Engineer: The target is a Stp1/IreP family PP2C-type Ser/Thr phosphatase from Chloroflexota, possibly one domain of it, with the sequence MGFLQRLFQRKPARPRPRPVSLPLTRREPAGRRMRAGWSTDVGRQRQHNEDALLVVEANQDGDSPLPPFGLFILADGMGGHRSGEVASALATRMVARHILQQVYLAALYQRDHDAEQLPLKEVLVEAVNLANAAVATAVPGGGTTLICALMLGAQAYIANVGDSRAYLVSPEGLEQITRDHSLVDRLVELGQLTEAQAVNHPQKNVLYRAVGQGGVLEVDTFIHAIPPGHSLLLCSDGLWGMVDREEMTRIITTARSPQAACDALVAAANQAGGKDNISAILVEVPGEL

The starting minibinder is MKPYLIIALSKEKAEEIIKELGKARLLSDPLPIYDYKINKRYYGIPVAVDSEDDEIEVILDEE

Structure prediction before any mutation:
Amino acid sequence: MGFLQRLFQRKPARPRPRPVSLPLTRREPAGRRMRAGWSTDVGRQRQHNEDALLVVEANQDGDSPLPPFGLFILADGMGGHRSGEVASALATRMVARHILQQVYLAALYQRDHDAEQLPLKEVLVEAVNLANAAVATAVPGGGTTLICALMLGAQAYIANVGDSRAYLVSPEGLEQITRDHSLVDRLVELGQLTEAQAVNHPQKNVLYRAVGQGGVLEVDTFIHAIPPGHSLLLCSDGLWGMVDREEMTRIITTARSPQAACDALVAAANQAGGKDNISAILVEVPGEL
Amino acid sequence: MKPYLIIALSKEKAEEIIKELGKARLLSDPLPIYDYKINKRYYGIPVAVDSEDDEIEVILDEE
């Protein structure tokens, strides 16, 4: 029995309440299609890539009862003896399993059944909590950041733990959606450091929230409509720590596709030194229909 | 009937599974999944089958 079979064959305890009901209508025009690109690289100084990416795109053609569906997950793993590789991979798969089961399959099944509805933010939090418990049990001493964007048409539901980031991208620049769960960002929030003091602070890489620590985990959630002609960028600190926002904006806005943008972002991080694993996911929402 | 997501390791295997199950059981087109750690694209096949289980199971086909 292979690794994926064990991960997906495990019969869970009775799941949380019945799947979330999505508003499935064929009276309106098909939702906006999205185009995504993603790229990841070990960088120039690390021996192993402990970042993990998981991408699901569906229903872009309008032949489904669901709106255009996108699930984009990025995890930056940490811990000795390659436990970060295992932690990040397990976390992305646990989140994907839960969201696909509770959102995507539930909506497909809903066509023939009434269902109790849960807010999508709560489904995302539940997914991250399941990943936290799974990593804590299976990967002692390992941990990971996790950022997840569930896109239904142009509406993004985002969950975040750690210092990976989500940005809204426009021609005018990048606007950070998420807040870093780093010690220095916490100290800035408490008024004990300025933002300038945090940039090269000796403890800039210390996190106060990560997946895999067990116990109660605070998960930040956001709901954000992505305007036409804008994009959503997810990235690990190997990108945002090496390439400033002005350069990221220029790369994204001049690229011929989201895939070309992600490849160029990774290349730019490596040109700047490639100090860490580098990962990017870029999701474009096209202009006015 | 209960919904399942059958994981196929290639597009060819996904098409084979759909032929064996019949399109009437297919809830939507196969769902492409990219997973970096194994550098592969999988296909999730959402199907409805009769099952005694109360819960959704995701089944993978290795090979």

Analyst: All structures and outcomes here are predicted by a model rather than measured, so real binding may differ.

Engineer: What does K37R do in the binder?

Analyst: The prediction is essentially unchanged, so Lys37 stays. From a binder loop, it hydrogen-bonds to the backbone of the target's Asn49 and Asp51 and rests against Ala52, Glu85 and Ala89. Arginine shifts the pose and gives up Asp51 and Ala52 while keeping the rest. Either long, positive side chain seems to suit this spot beside an acidic residue.

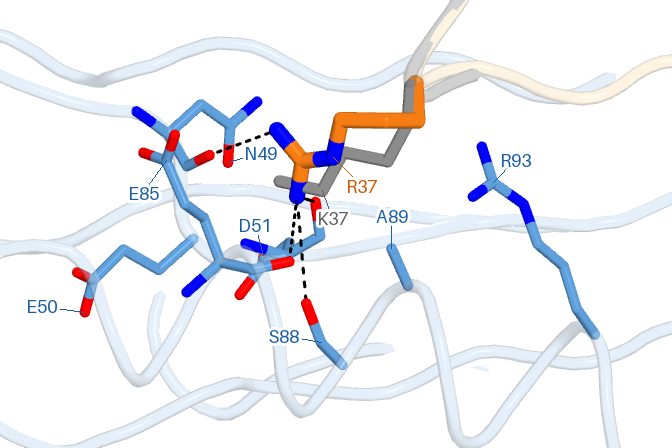
K37R near target Asn49, Asp51, Glu85 and Ala89, with the old side chain gray, the new one orange and target residues blue. The close-ups each come from a single predicted structure, whose polar contacts are dashed; the text goes by what most predictions agree on, which may be fewer bonds.

Engineer: What about I56F?

Analyst: It comes out about level and is not kept. Ile56, in a binder loop, lies against the target's Gln101 and hydrogen-bonds to it through its backbone. In the shifted pose, phenylalanine meets the target's Phe8 instead, apparently an even trade.

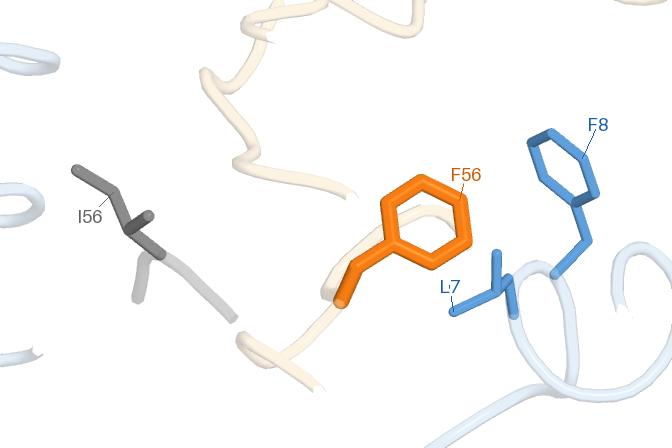
I56F with target Leu7 and Phe8, the old binder laid onto the new pose.

Engineer: And M1Q, at the binder's N terminus?

Analyst: That is a predicted loss, and Met1 stays. Its backbone hydrogen-bonds to the target's Tyr109, whereas the variant cannot be placed reliably at all. Glutamine could make the same bond, so that contact doesn't explain the result. A hydrophobic side chain may matter here.

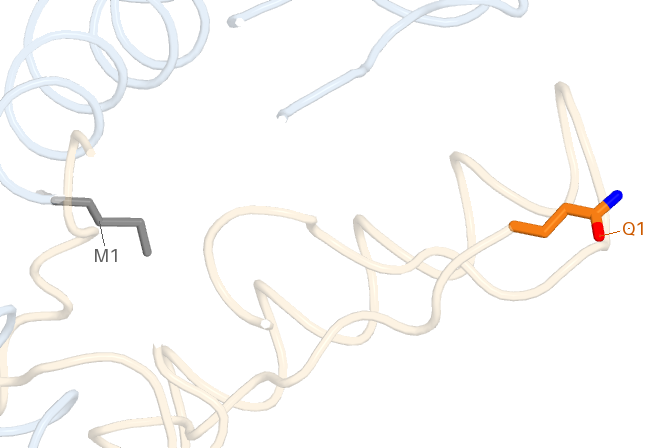
M1Q laid onto the earlier pose, with no target residue close enough to draw.

Engineer: How does D35F+E57D fare?

Analyst: The model shows a loss, and the pair is dropped. Asp35, on the binder's third strand, forms a salt bridge with the target's Arg93, while Glu57, on the fifth, only grazes the target's Arg10. The variant has no dependable pose. Phenylalanine cannot replace that charge pairing, which makes it the likelier cause, but this step doesn't separate the mutations.

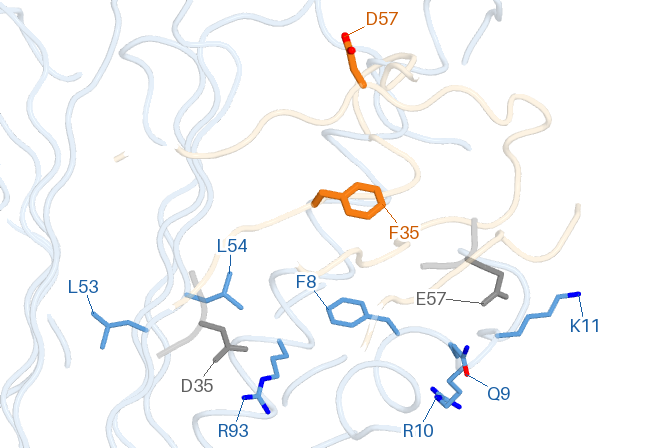
D35F+E57D laid onto the earlier pose, with target residues including Arg10, Leu53, Leu54 and Arg93.

Engineer: What happens with I33W?

Analyst: A predicted loss, so the starting design remains the current lead. Ile33, on the binder's third strand, sits against Leu54 and Val56 of a target strand. With tryptophan, the model finds no convincing arrangement. The large ring probably doesn't fit where the strands meet.

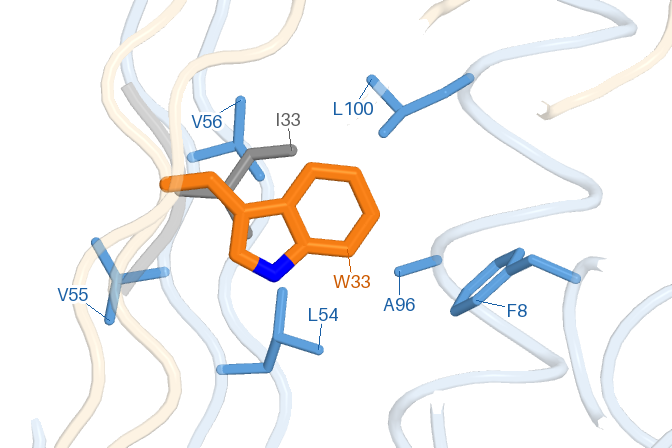
I33W among target residues including Leu54, Val56, Ala96 and Leu100.

Engineer: Does E62P change anything?

Analyst: It brings a predicted gain and becomes the current lead. Neither glutamate nor proline holds a steady target contact from this loop near the binder's C terminus. The pose moves, bringing binder Ala48 against the target's Tyr109 and breaking the hydrogen bond from binder Ser28 to the target's Tyr104. The benefit looks indirect, and its cause is unclear.

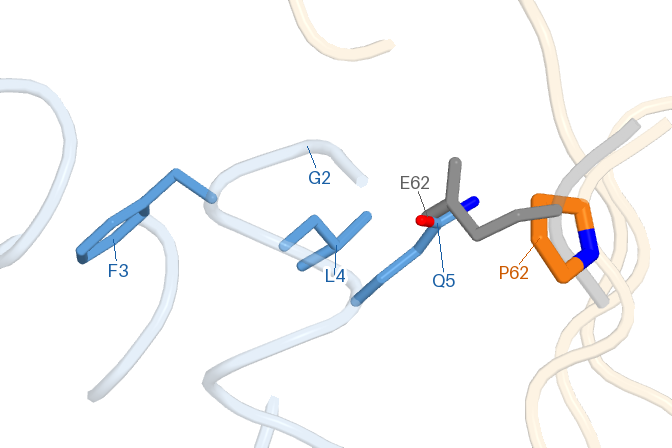
E62P with target Gly2, Phe3, Leu4 and Gln5.

Engineer: What comes of L31A+Y36S?

Analyst: A large predicted gain, and both mutations are carried forward. On the binder's third strand, Leu31 touches the target's Val56, Ala58, Leu100 and Tyr104, and alanine keeps only Ala58. In the following loop, Tyr36 contacts the target's Thr40, Asn49 and Leu53. Serine retains the packing and backbone pairing with Leu53 and adds a hydrogen bond to that residue's backbone.

As the pose shifts, binder Pro32 pairs backbone to backbone with the target's Glu57, and binder Ser28 hydrogen-bonds to the target's Asn59. Less favorably, binder Ile33 leaves the target's Leu54, and binder Asp29 nears the target's like-charged Asp61. Smaller side chains may let the strands pair over a longer stretch, though neither mutation can be credited alone.

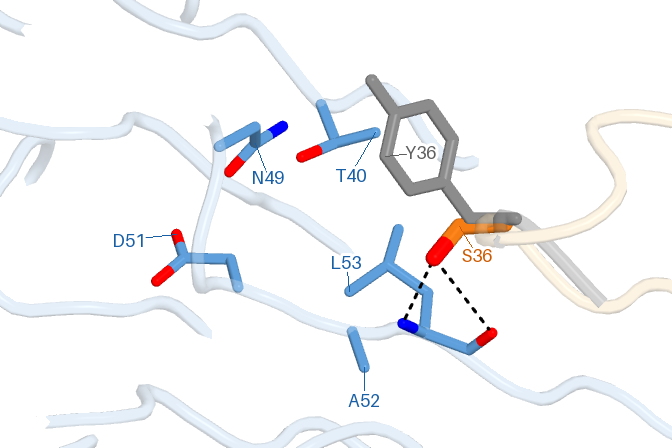
Y36S with target Thr40, Asn49, Asp51, Ala52 and Leu53.

Engineer: What is the effect of L21Y?

Analyst: The prediction shows a large loss, so Leu21 stays. Neither residue steadily touches the target from this position in the binder's helix, yet binder Ala31 loses contact with the target's Ala58. Tyrosine may disturb the binder's own packing, but the interface contacts hardly explain so big a drop.

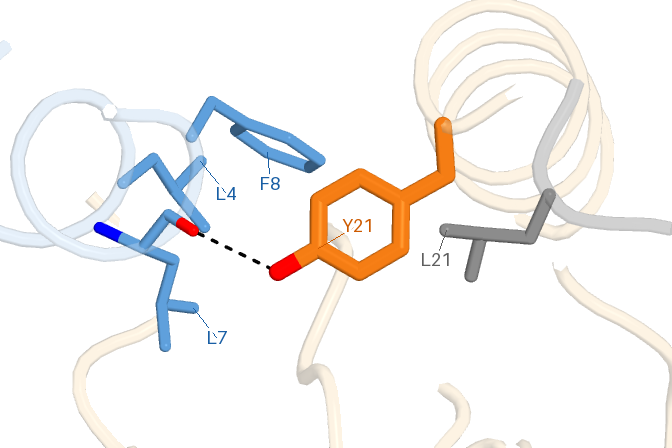
L21Y near target Leu4, Leu7 and Phe8.

Engineer: And L9D+I56P?

Analyst: Together they give a predicted gain and join the current lead. Binder loop position 9 has no steady target contact before or after. Pro56 keeps what Ile56 has in this background: a backbone hydrogen bond to the target's Gln101 and packing against Gln101, Leu105 and Ala106. Binder Leu60 even loses the target's Ala96 and Leu100. Proline might stiffen its loop, or aspartate might suit the solvent better, but the contacts don't account for the gain.

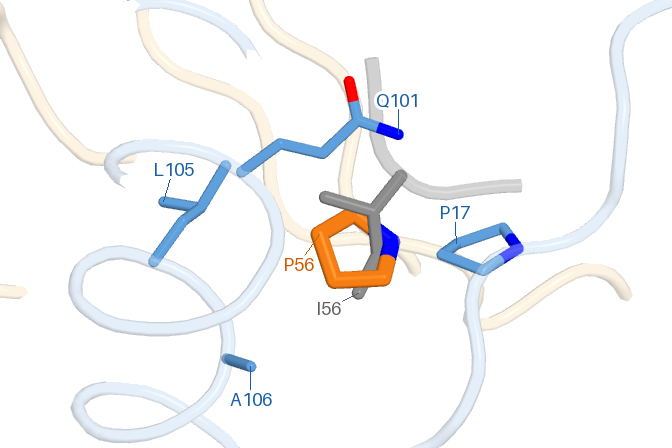
I56P with target Pro17, Gln101, Leu105 and Ala106.

Engineer: How about L5Q+A24L?

Analyst: This step is a large predicted loss and is discarded. Leu5, on the binder's first strand, nestles against Leu100, Tyr104 and Leu105 of a target helix, while Ala24, on the second, just brushes the target's Leu4. The variant has no reliable placement. Polar glutamine would suit that hydrophobic patch poorly, although the bulkier Leu24 could also be responsible.

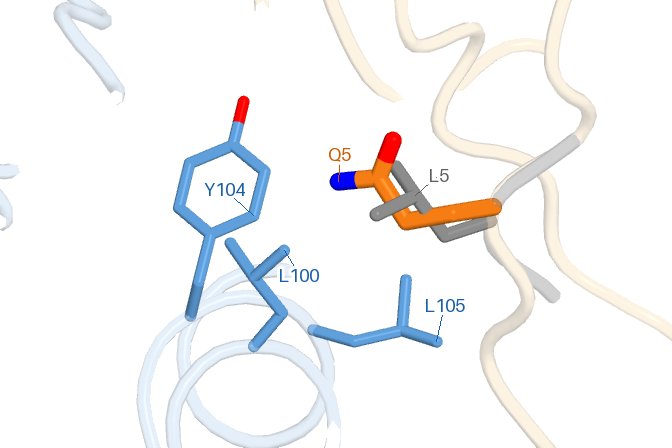
L5Q laid onto the earlier pose, with target Leu100, Tyr104 and Leu105.

Engineer: What does P32K do?

Analyst: It makes little predicted difference, and Pro32 stays. Lysine keeps the backbone pairing with the target's Glu57, and binder Ala31 picks up the target's Tyr104. No salt bridge to Glu57 appears, which suggests this strand position works mainly through its backbone.

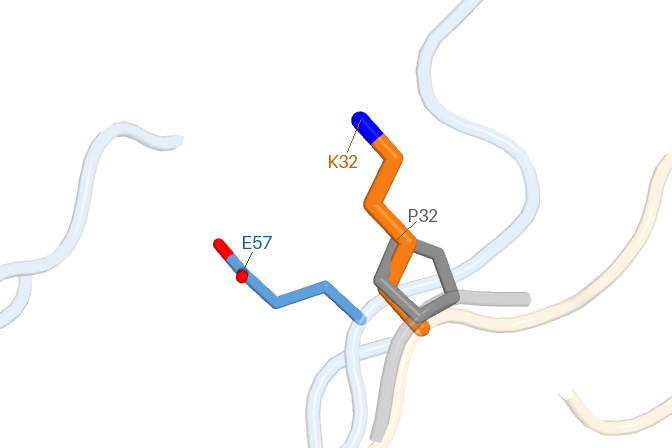
P32K beside target Glu57.

Engineer: What about M1L+E57D?

Analyst: The predicted result is a draw, so neither is adopted. Like Met1 in the current lead, leucine packs against the target's Tyr109 and bonds to it through the backbone, consistent with a hydrophobic preference. Binder Glu57 only skims the target's Arg14, Gln101 and Leu105, whereas aspartate forms a salt bridge with Arg97. The shifted pose also brings binder Ile17, Leu21 and Ile59 against the target's Leu4, Phe8 and Phe3, respectively, without net benefit. Since E57D is tolerated here, suspicion for the earlier loss falls further on D35F.

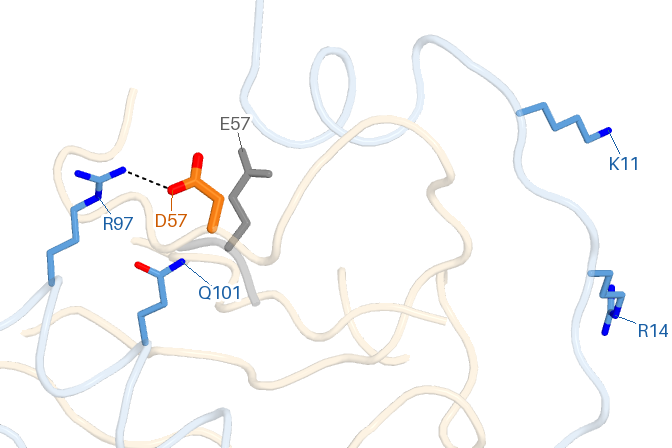
E57D with target Lys11, Arg14, Arg97 and Gln101.

Engineer: How does E55R turn out?

Analyst: About even in the prediction, and Glu55 remains. From its binder loop, glutamate rests on the target's Pro17, while arginine finds no steady partner. The pose shifts and binder Pro56 loses its backbone bond to the target's Gln101, at no evident overall cost.

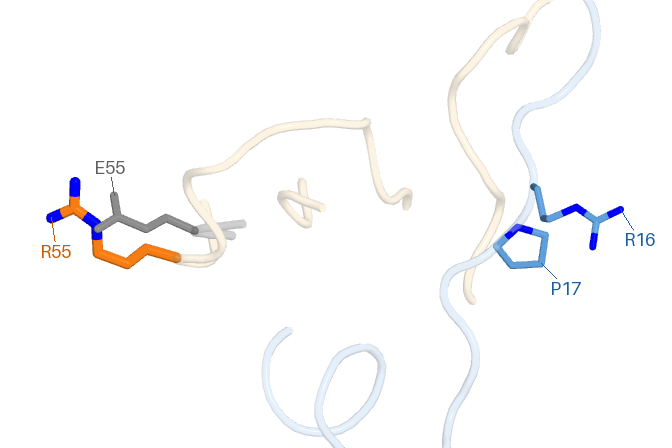
E55R near target Arg16 and Pro17.

Engineer: And I33V+L60F?

Analyst: A predicted gain makes this the current lead. Binder Val33 keeps isoleucine's contact with the target's Val56. On the binder's fifth strand, Leu60 scarcely reaches the target's Arg97, but phenylalanine lies against both Arg93 and Arg97. With the pose shift, the backbone bond to the target's Gln101 passes from binder Pro56 to Val58. An aromatic face can pack well along arginine side chains, which may help, though valine's share is unknown.

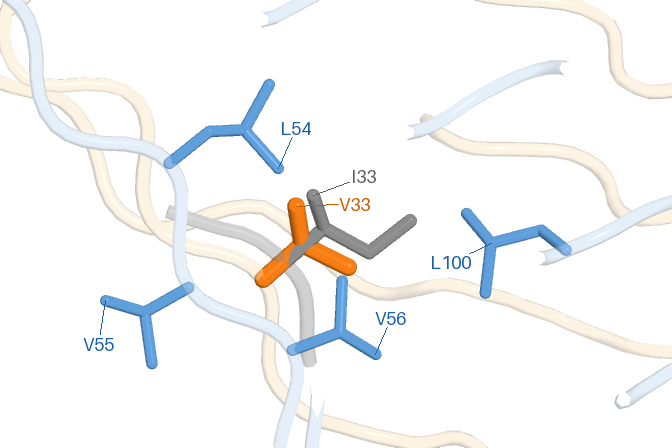
I33V with target Leu54, Val55, Val56 and Leu100.

Engineer: What does E55R do on this background?

Analyst: Here it is a predicted loss, so Glu55 stays. Glutamate only grazes the target's Gln102, and arginine again has no steady contact. The pose moves, and binder Val58 gains packing on the target's Arg97 but loses its backbone bond to Gln101. A bond to Gln101 also disappears in the earlier, neutral step, so that alone doesn't explain the loss. The effect seems to depend on the surrounding design.

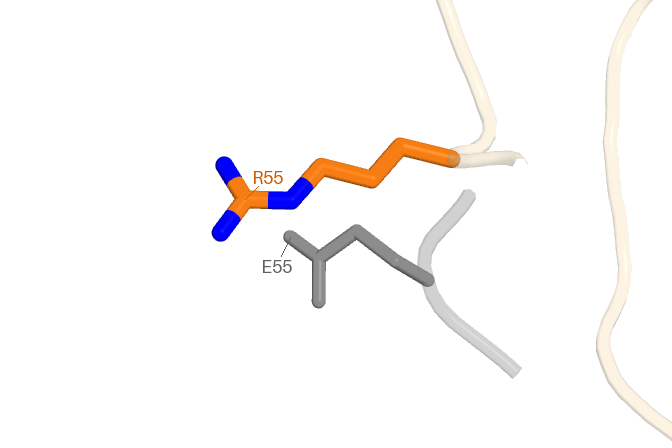
E55R with the old binder laid onto the new pose and no target residue close enough to draw.

Engineer: What happens with P62D?

Analyst: The model gives a gain, and Asp62 is kept. Binder Pro62 by now has a backbone hydrogen bond to the target's Arg93. Aspartate replaces it with a salt bridge, and in the shifted pose binder Glu63 also pairs with Arg93. An acidic tail plausibly suits this basic patch. The original Glu62 has no steady contact in the starting design, so placement probably matters as well as charge.

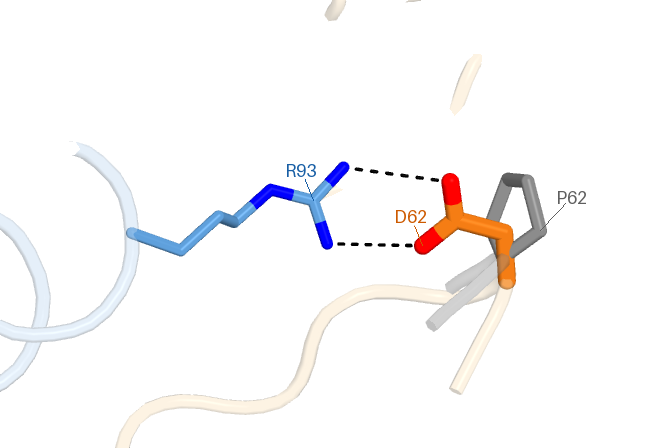
P62D beside target Arg93.

Engineer: Which design is best overall?

Analyst: This one, a large predicted gain over the start. It carries L9D+L31A+I33V+Y36S+I56P+L60F+E62D, and its interface is confidently modelled. Its sequence is MKPYLIIADSKEKAEEIIKELGKARLLSDPAPVYDSKINKRYYGIPVAVDSEDDEPEVIFDDE

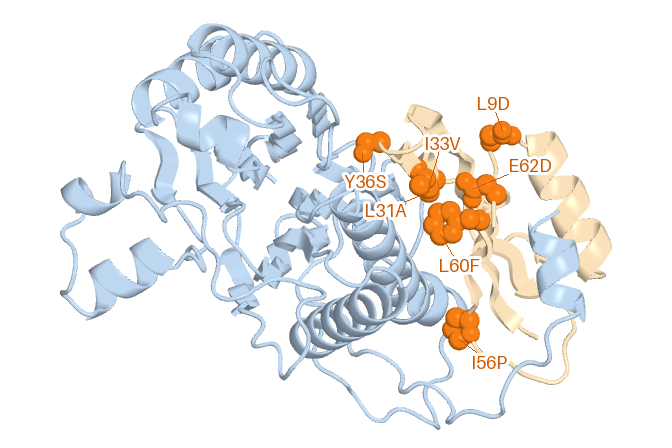
The final complex, with the target pale blue, the binder pale orange and side chains that differ from the start as orange spheres.

Engineer: What does this target want from a binder?

Analyst: The predictions favor backbone pairing from binder positions 32, 34 and 36 to the target's Glu57, Val55 and Leu53. Along that stretch they favor compact side chains, such as Ala31, Val33 and Ser36, with Tyr34 against the target's Trp38 and a long, positive residue at 37 reaching toward Asn49 and Glu85.

The target's Leu100, Tyr104, Leu105, Leu108 and Tyr109 suit hydrophobic partners, supplied by binder Met1, Pro3, Leu5, Leu27, Pro46, Ala48, Pro56 and Val58, the last also bonding through its backbone to the target's Arg97 and Gln101. The target's Arg93 and Arg97 suit the binder's acidic Asp35, Asp62 and Glu63, with aromatic Phe60 alongside.

In the binder, the predictions argue against tryptophan at 33, tyrosine at 21, glutamine at 1 and, depending on background, arginine at 55. Less certainly, since those mutations come paired with others, they discourage a polar residue at 5 and removing the acid at 35.